Variants of a minibinder against a Myroides TonB C-terminal domain-containing protein

The starting design was a 64-residue minibinder that laid one short strand and two helices against a TonB C-terminal domain-containing protein from Myroides. The structures and binding effects described here may be plausible, but all were computed rather than measured.

Target sequence: MKIHLTIFLFLIALGSLSAQNSTSTSPKEEQLVDDDEIYLLVDKAPEYPGGSSAFRKDFEALFEPPRIEASIRKLVFVVRYVVEKDGQVSTIEIVRDYGYDIEQRVKTTFEQLKTWQPGSNKGHPVRVLMTLPLTVFPIIEESN

Starting design: QRSYRIRFLEEQAYEEQARVLREFIARRKREGKSYSSEDLMKAASEFVARLLDKLEKEPDDEEQ

Co-folded model of the target and the binder:
């Protein structure tokens, strides 16, 4: 059981979920897309309002870094998160979690960010798994 | 008194990951092989592991 076993399992068993929930519309539309599927590649990637520059700026302004001992050279980790069909962010996971309450601090930051423009395939919004690498450098403290 | 810094890597990792995944797909096509969503997720996870290793080894001399 690795990081994303839950995601993998539902992809393999998709046949059973496709008919749930949105059934009453039966025009001859191609509703073959599984609403629960999370995509890694899409025609149009999710976009933060103002682009990656705005995202970086907002994230840096809102993120409350943990207290890190000066002996620690840096912390390098990856945030994986899902941009939902409505532009909300969910399913936040930290790859290489050093502790320091990083996961909660990241979640709190995402709650304060603006709503994303969702990713899409063939004009249809889809759930997209995003990857955000972060590096936290040592806190420089000067004592007398 | 020390200040802290975080370095938000400029590279949108989604775009670099997408490039890696597209190359994986292209290679499978050249080899006459299919691929699954699991194969893509595995390739993406390998990219993340390599990215982390690379970032761990980078000097921490670039700050603004």
């Amino acid at each position: 059981m690795k990081i994303h076993l839950t995601i993998f399992l539902f992809l393999i068993a998709l046949g059973s979920l496709s008919a749930q929930n949105s059934t009453s519309t039966s025009p001859k539309e191609e509703q073959l897309v599984d609403d629960d599927e999370i995509y890694l590649l899409v025609d149009k990637a999710p976009e933060y309002p103002g682009g990656s520059s705005a995202f970086r700026k907002d994230f840096e302004a809102l993120f409350e870094p943990p207290r890190i001992e000066a002996s620690i050279r840096k912390l390098v980790f990856v945030v994986r998160y899902v941009v939902e069909k409505d532009g909300q962010v969910s399913t936040i996971e930290i790859v290489r979690d050093y502790g320091y309450d990083i996961e909660q601090r990241v979640k709190t930051t995402f709650e304060q960010l603006k709503t994303w423009q969702p990713g899409s395939n063939k004009g249809h919004p889809v759930r997209v798994l995003m990857t955000l690498p972060l590096t936290v450098f040592p806190i420089i403290e000067e004592s007398n | 008194q020390r200040s802290y810094r975080i370095r938000f890597l400029e590279e949108q990792a989604y775009e670099e990951q997408a490039r890696v995944l597209r190359e994986f797909i292209a290679r499978r096509k050249r080899e006459g092989k299919s691929y699954s969503s699991e194969d893509l997720m595995k390739a993406a996870s390998e990219f993340v592991a390599r990215l982390l290793d690379k970032l761990e080894k980078e000097p921490d001399d670039e700050e603004q």

The binder's strand paired with a target strand, R5 and R7 making backbone hydrogen bonds to target F137 and T135, while binder F8 sat among target F55, F59, L132 and L134. The first helix crossed target L40, L41 and the stretch from M130 to P133. The second rested its hydrophobic face on target V76 and V78 and formed salt bridges with target R96. Each candidate was compared with the working design, the best sequence up to that point.

The first candidate carried Q17R in the first helix, and predicted affinity rose. Glutamine had hydrogen-bonded to target R80 and T131. Arginine kept the T131 bond and reached the backbone of target L40 and L129, although binder D53 lost its salt bridge to target R96. A long, positively charged donor probably suited the backbone carbonyls here. This became the working design.

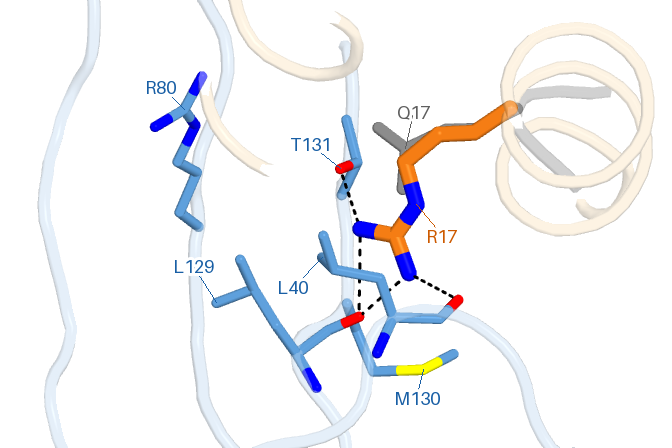
Q17R with the old side chain in gray, the new one in orange, and target L40, R80, L129, M130 and T131 in blue. Throughout, dashed lines are the polar contacts of just the one model drawn; the discussion ignores those that don't recur across predictions.

S37K, in the second helix, was predicted to be neutral. Serine had made no lasting contact, whereas lysine formed a salt bridge with target E37 and a hydrogen bond to the backbone of target I38. Binder M41 lost its packing against target L129, which may have offset the gain. The change was set aside.

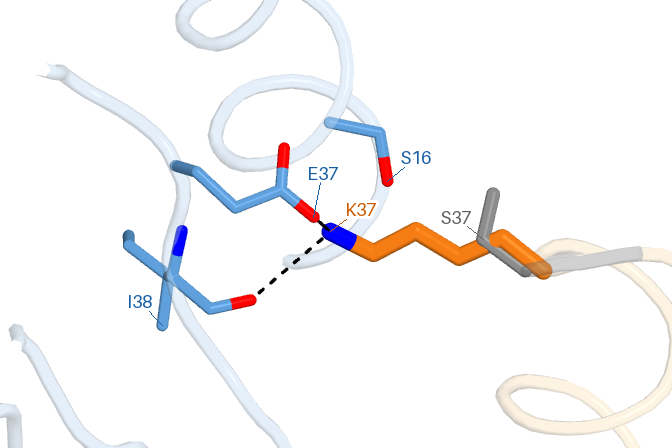
S37K near target E37 and I38, with the old binder laid onto the new pose.

Combining R17Y in the first helix with L51I in the second was predicted to be strongly deleterious. Arginine had bonded to target L40, L129 and T131, and leucine had rested on target P133. The candidate could not be placed reliably on the target, so its new contacts were unknown. Neither change could be blamed alone, and both were dropped.

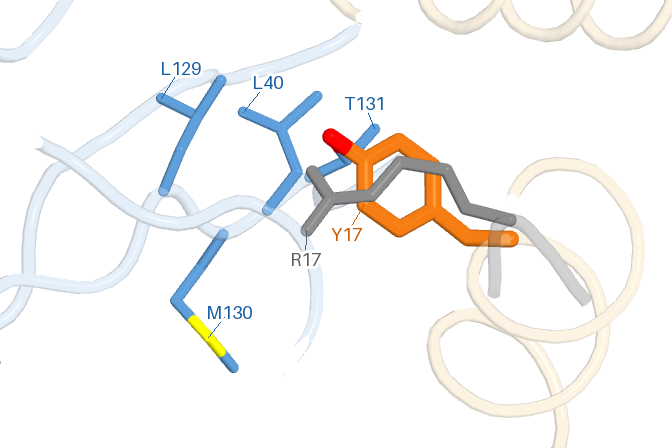
R17Y with target L40, L129, M130 and T131.

Predicted affinity held steady with E58M, in the loop after the second helix. Both residues hydrogen-bonded to target K74 through their own backbone, an interaction that should depend little on the side chain. Glutamate stayed.

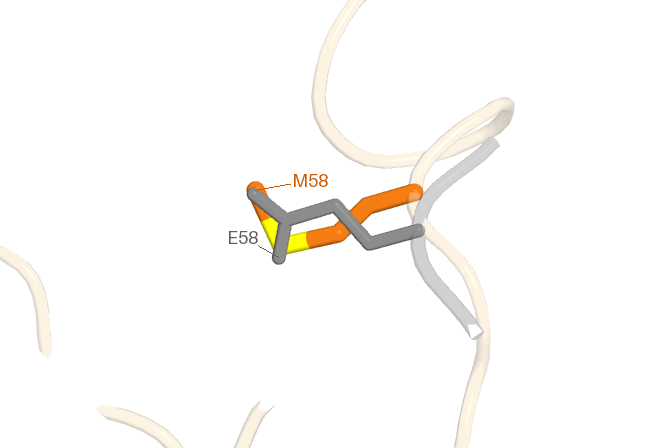
E58M, with no target residue close enough to be drawn.

Y14N in the first helix, together with S37K, was predicted to boost binding. Tyrosine had lain against target A45 and M130 and bonded to the backbone of target V42. The smaller asparagine instead packed against target T131 and bonded to its backbone. Binder K37 bonded to the backbone of target I38, and binder E10 gained contact with target F55 and L132. Since S37K alone had been neutral, the gain probably came from Y14N, though it was not tested without the lysine. Both changes entered the working design.

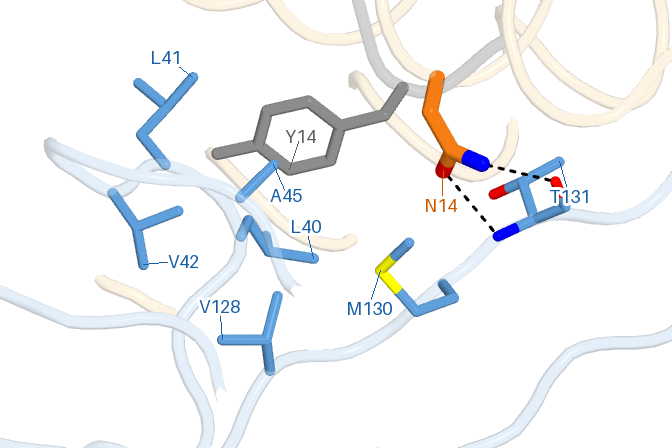
Y14N among target V42, A45, M130 and T131.

With L21R, farther along the first helix, predicted affinity fell sharply. Leucine had covered target L40 and L41. Arginine kept only L41 of that pair and formed a salt bridge with target D43, while binder F8 lost contact with target L132. The new charge pair apparently could not repay the loss of hydrophobic packing, and leucine was retained.

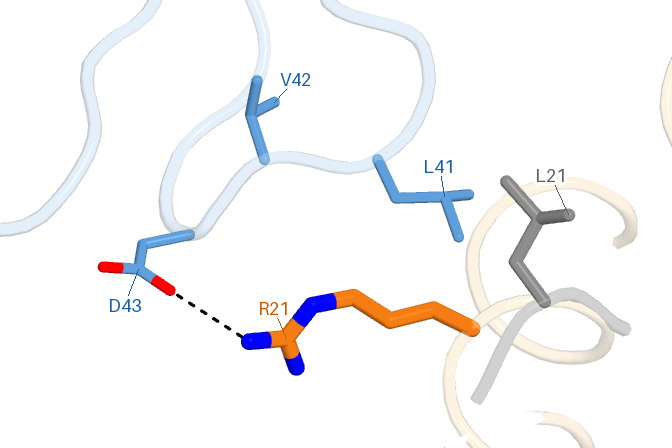
L21R beside target L41, V42 and D43, with the old binder laid onto the new pose.

R17K left predicted affinity about the same. Lysine preserved the hydrogen bonds to target T131 and the backbone of target L129 but gave up the one to target L40. That bond therefore seemed dispensable when a long, positive side chain held the others. The working design kept arginine.

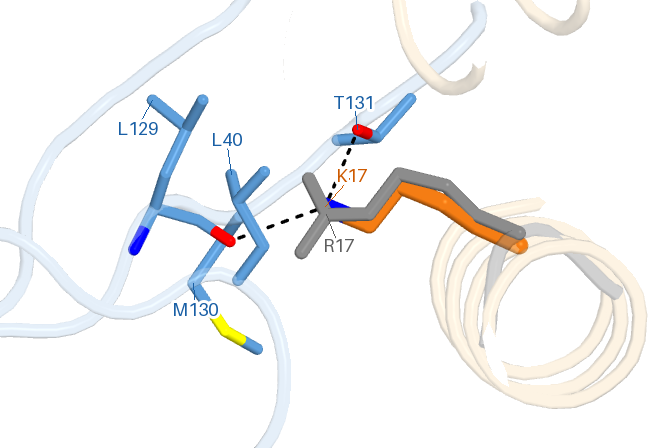
R17K with target L40, L129, M130 and T131.

The pairing of R2N, in the opening loop, with A13E, in the first helix, was predicted to diminish binding. Position 2 had no stable contact before or after. Glutamate touched target P133 as alanine had, but binder F8 and E10 both lost contact with target F55. A larger, charged residue against the proline may have disturbed nearby packing, although the two changes were not separated. Neither was kept.

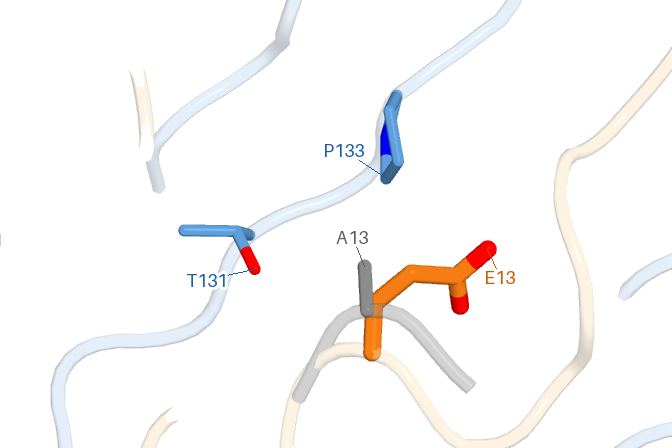
A13E next to target T131 and P133.

In the binder's strand, R5K was predicted to be neutral. The backbone pairing with target F137 survived, as did the packing against it. Lysine picked up target I139 while binder Y4 let go of it, which looked like an even exchange. Arginine remained.

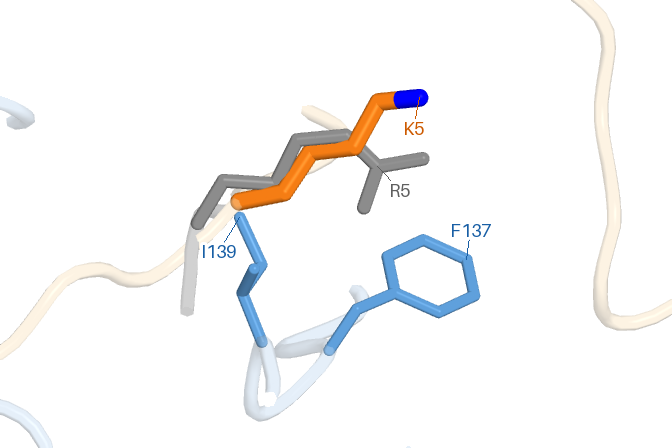
R5K alongside target F137 and I139.

S45E, in the second helix, made no appreciable difference to predicted affinity. Serine had no regular partner, and glutamate only grazed target L9 and R80. The position seemed too peripheral to contribute much, and the change was not adopted.

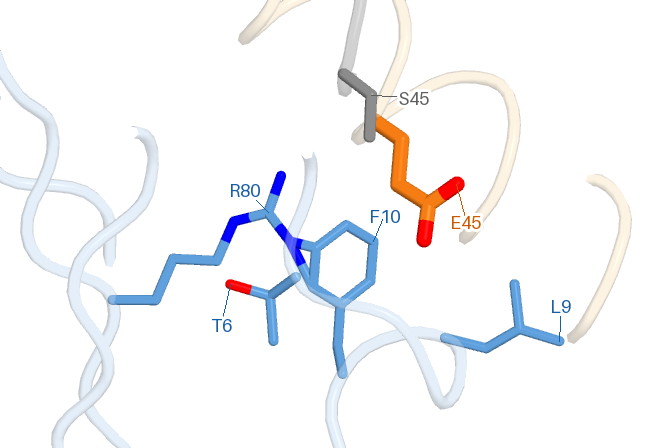
S45E with target T6, L9, F10 and R80.

The next candidate, D60S in the binder's tail, was predicted to be neutral. Aspartate's salt bridges with target R73 and K74 gave way to a hydrogen bond with R73, while contact with target F137 persisted. Binder S3 also gained a backbone bond to target I139. Either this compensated or the salt bridges were worth little, and the working design was unchanged.

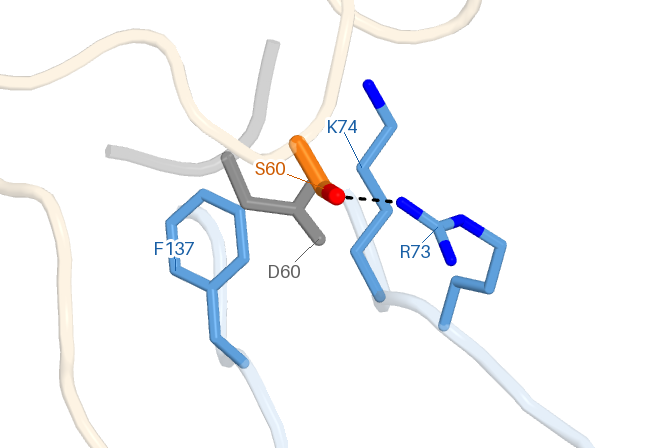
D60S near target R73, K74 and F137.

Predicted affinity stayed level with K37Q. Glutamine made the same hydrogen bond to the backbone of target I38 as lysine, suggesting that this part of the second helix did not need a positive charge. Lysine was left in place.

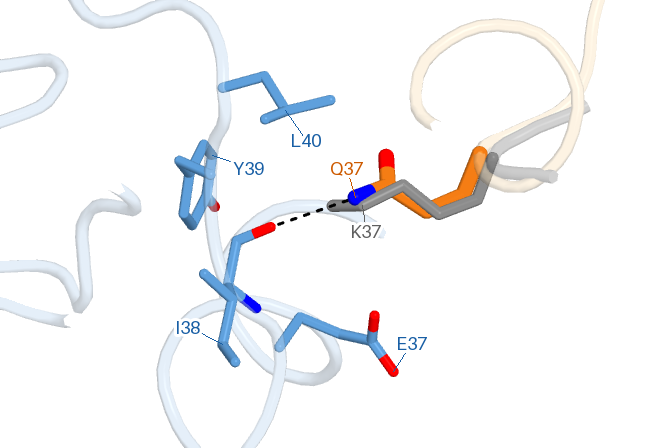
K37Q beside target E37, I38, Y39 and L40.

N14H was predicted to be deleterious. Histidine lost asparagine's packing and backbone hydrogen bond at target T131 and leaned on target M130, as the original tyrosine had. A compact amide appeared to fit this strand better than either ring, so asparagine stayed.

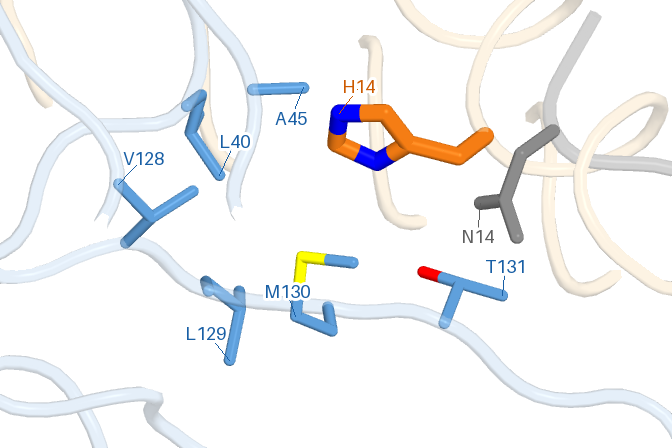
N14H among target A45, V128, M130 and T131.

Predicted affinity decreased greatly with A13Y. Alanine had touched target P133, and tyrosine added target T131, but binder Y4 and R5 lost packing against target P65, I139 and F137. The bulky ring may have acted as a wedge that unsettled the binder's neighboring strand, though the contacts alone did not explain so large a drop. Alanine was kept.

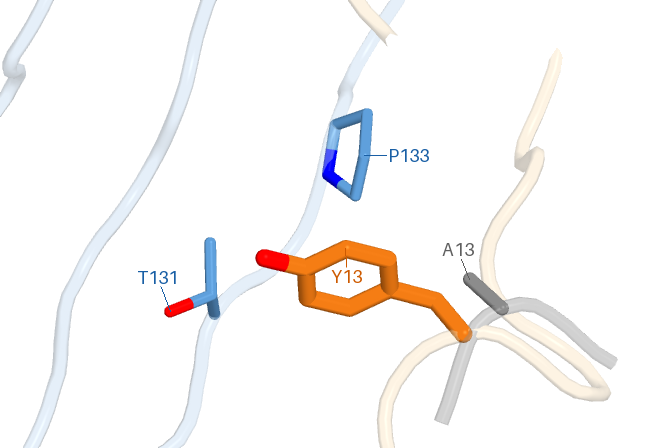
A13Y next to target T131 and P133.

F8M, at the end of the binder's strand, was predicted to be beneficial. Methionine retained phenylalanine's contacts with target F55, R56, F59 and L132. It gave up target L134, which binder I6 took over, and binder E10 gained a salt bridge with target R56. A flexible hydrophobic chain may have filled the pocket while letting its neighbors settle closer. This candidate became the working design.

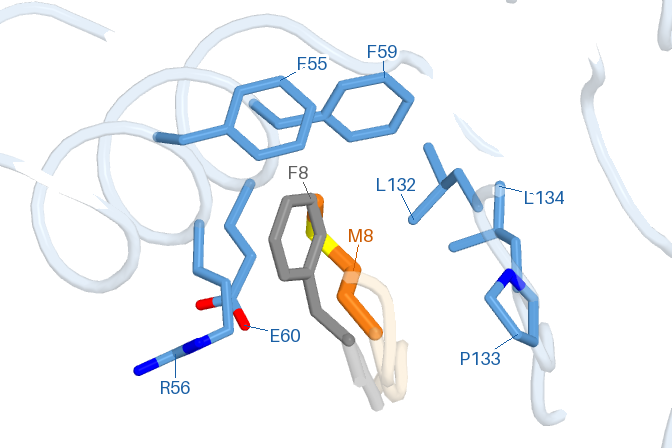
F8M among target F55, R56, F59, L132 and L134.

D60W had essentially no effect on predicted affinity. Tryptophan lay against target K74 and F137 but could not make aspartate's salt bridges with target R73 and K74. With both a small polar residue and a large aromatic one tolerated, this tail position seemed undemanding. Aspartate was retained.

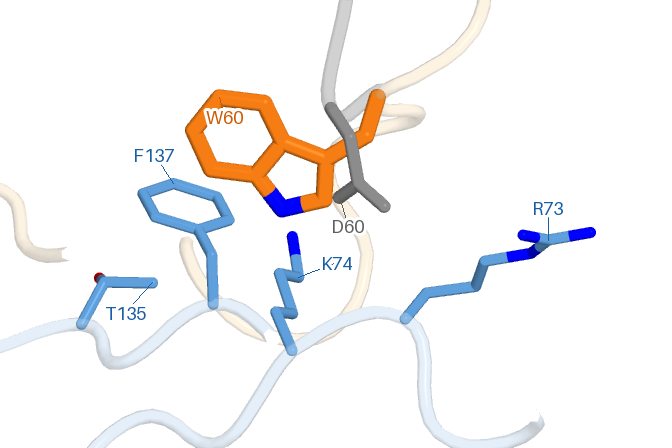
D60W with target R73, K74, T135 and F137.

When M8Q was introduced, predicted affinity fell. Glutamine still touched target F55, R56 and L132 but no longer reached target F59, and the salt bridge from binder E10 to target R56 disappeared. Because glutamine and methionine are similar in size, the likely cost was placing a polar amide in a largely hydrophobic pocket. Methionine stayed.

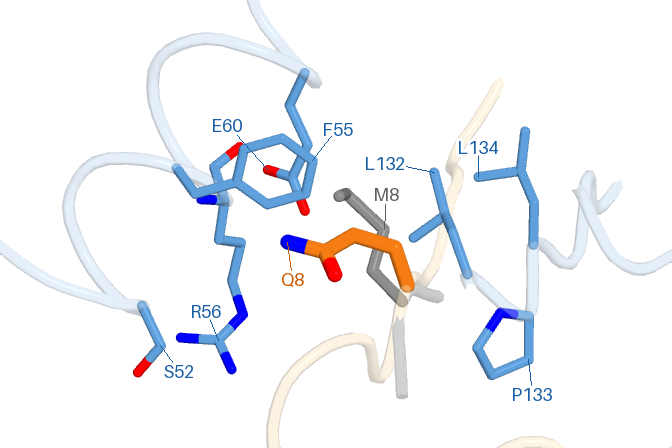
M8Q among target F55, R56, L132 and L134.

Making R7S and M8K together in the strand was predicted to diminish binding. The pose shifted and the strand pairing slipped by one residue: binder K8 replaced position 7 opposite target T135, and binder I6 replaced R5 opposite target F137. Binder S7 turned toward target F63 and P65, while binder L9 took up contacts with target F55 and R56. Lysine's charge may have kept it out of methionine's pocket, but neither change was tested alone. Both were discarded.

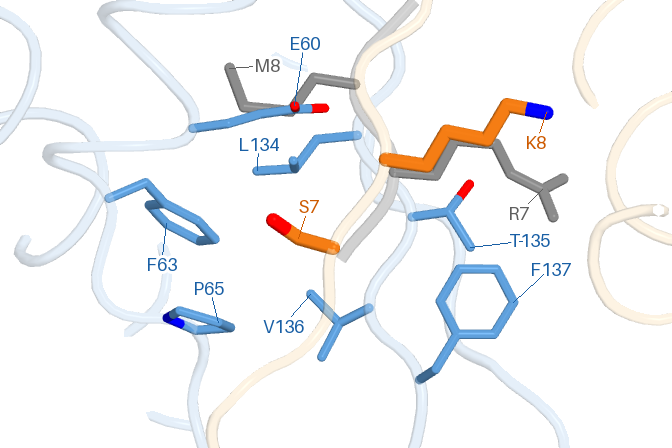
R7S and M8K with target F63, P65, T135 and F137, with the old binder laid onto the new pose.

The best design overall carried F8M, Y14N, Q17R and S37K. Its predicted affinity was far higher than that of the start, and its interface was modelled with confidence.

Final design: QRSYRIRMLEEQANEERARVLREFIARRKREGKSYSKEDLMKAASEFVARLLDKLEKEPDDEEQ

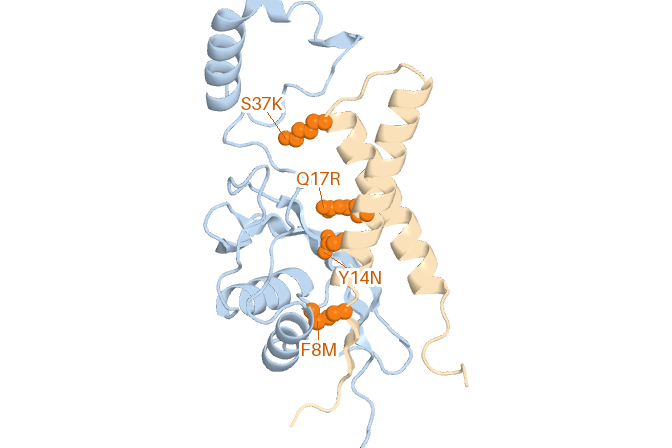
The whole final complex, with the target in pale blue, the binder in pale orange and the side chains that differ from the start as orange spheres.

For this target, the predictions favored a binder strand paired through positions 5, 7 and 9 with target F137, T135 and P133, and a hydrophobic side chain at position 8, where methionine did better than phenylalanine or glutamine. In the first helix they favored a small residue at 13 against target P133, asparagine at 14 for the backbone of target T131, arginine or lysine at 17 for target L129 and T131, and leucine at 21 over target L40 and L41. In the second helix, binder V48, L52 and L55 covered the target strand around V76 and V78, and binder D53 and E56 paired with target R96, although none of these was varied.

Binder positions 5, 37, 45, 58 and 60 tolerated the substitutions tried, and making or breaking peripheral salt bridges mattered little. The predictions argued against a polar residue at 8, bulk at 13, a ring at 14 and arginine in place of the leucine at 21.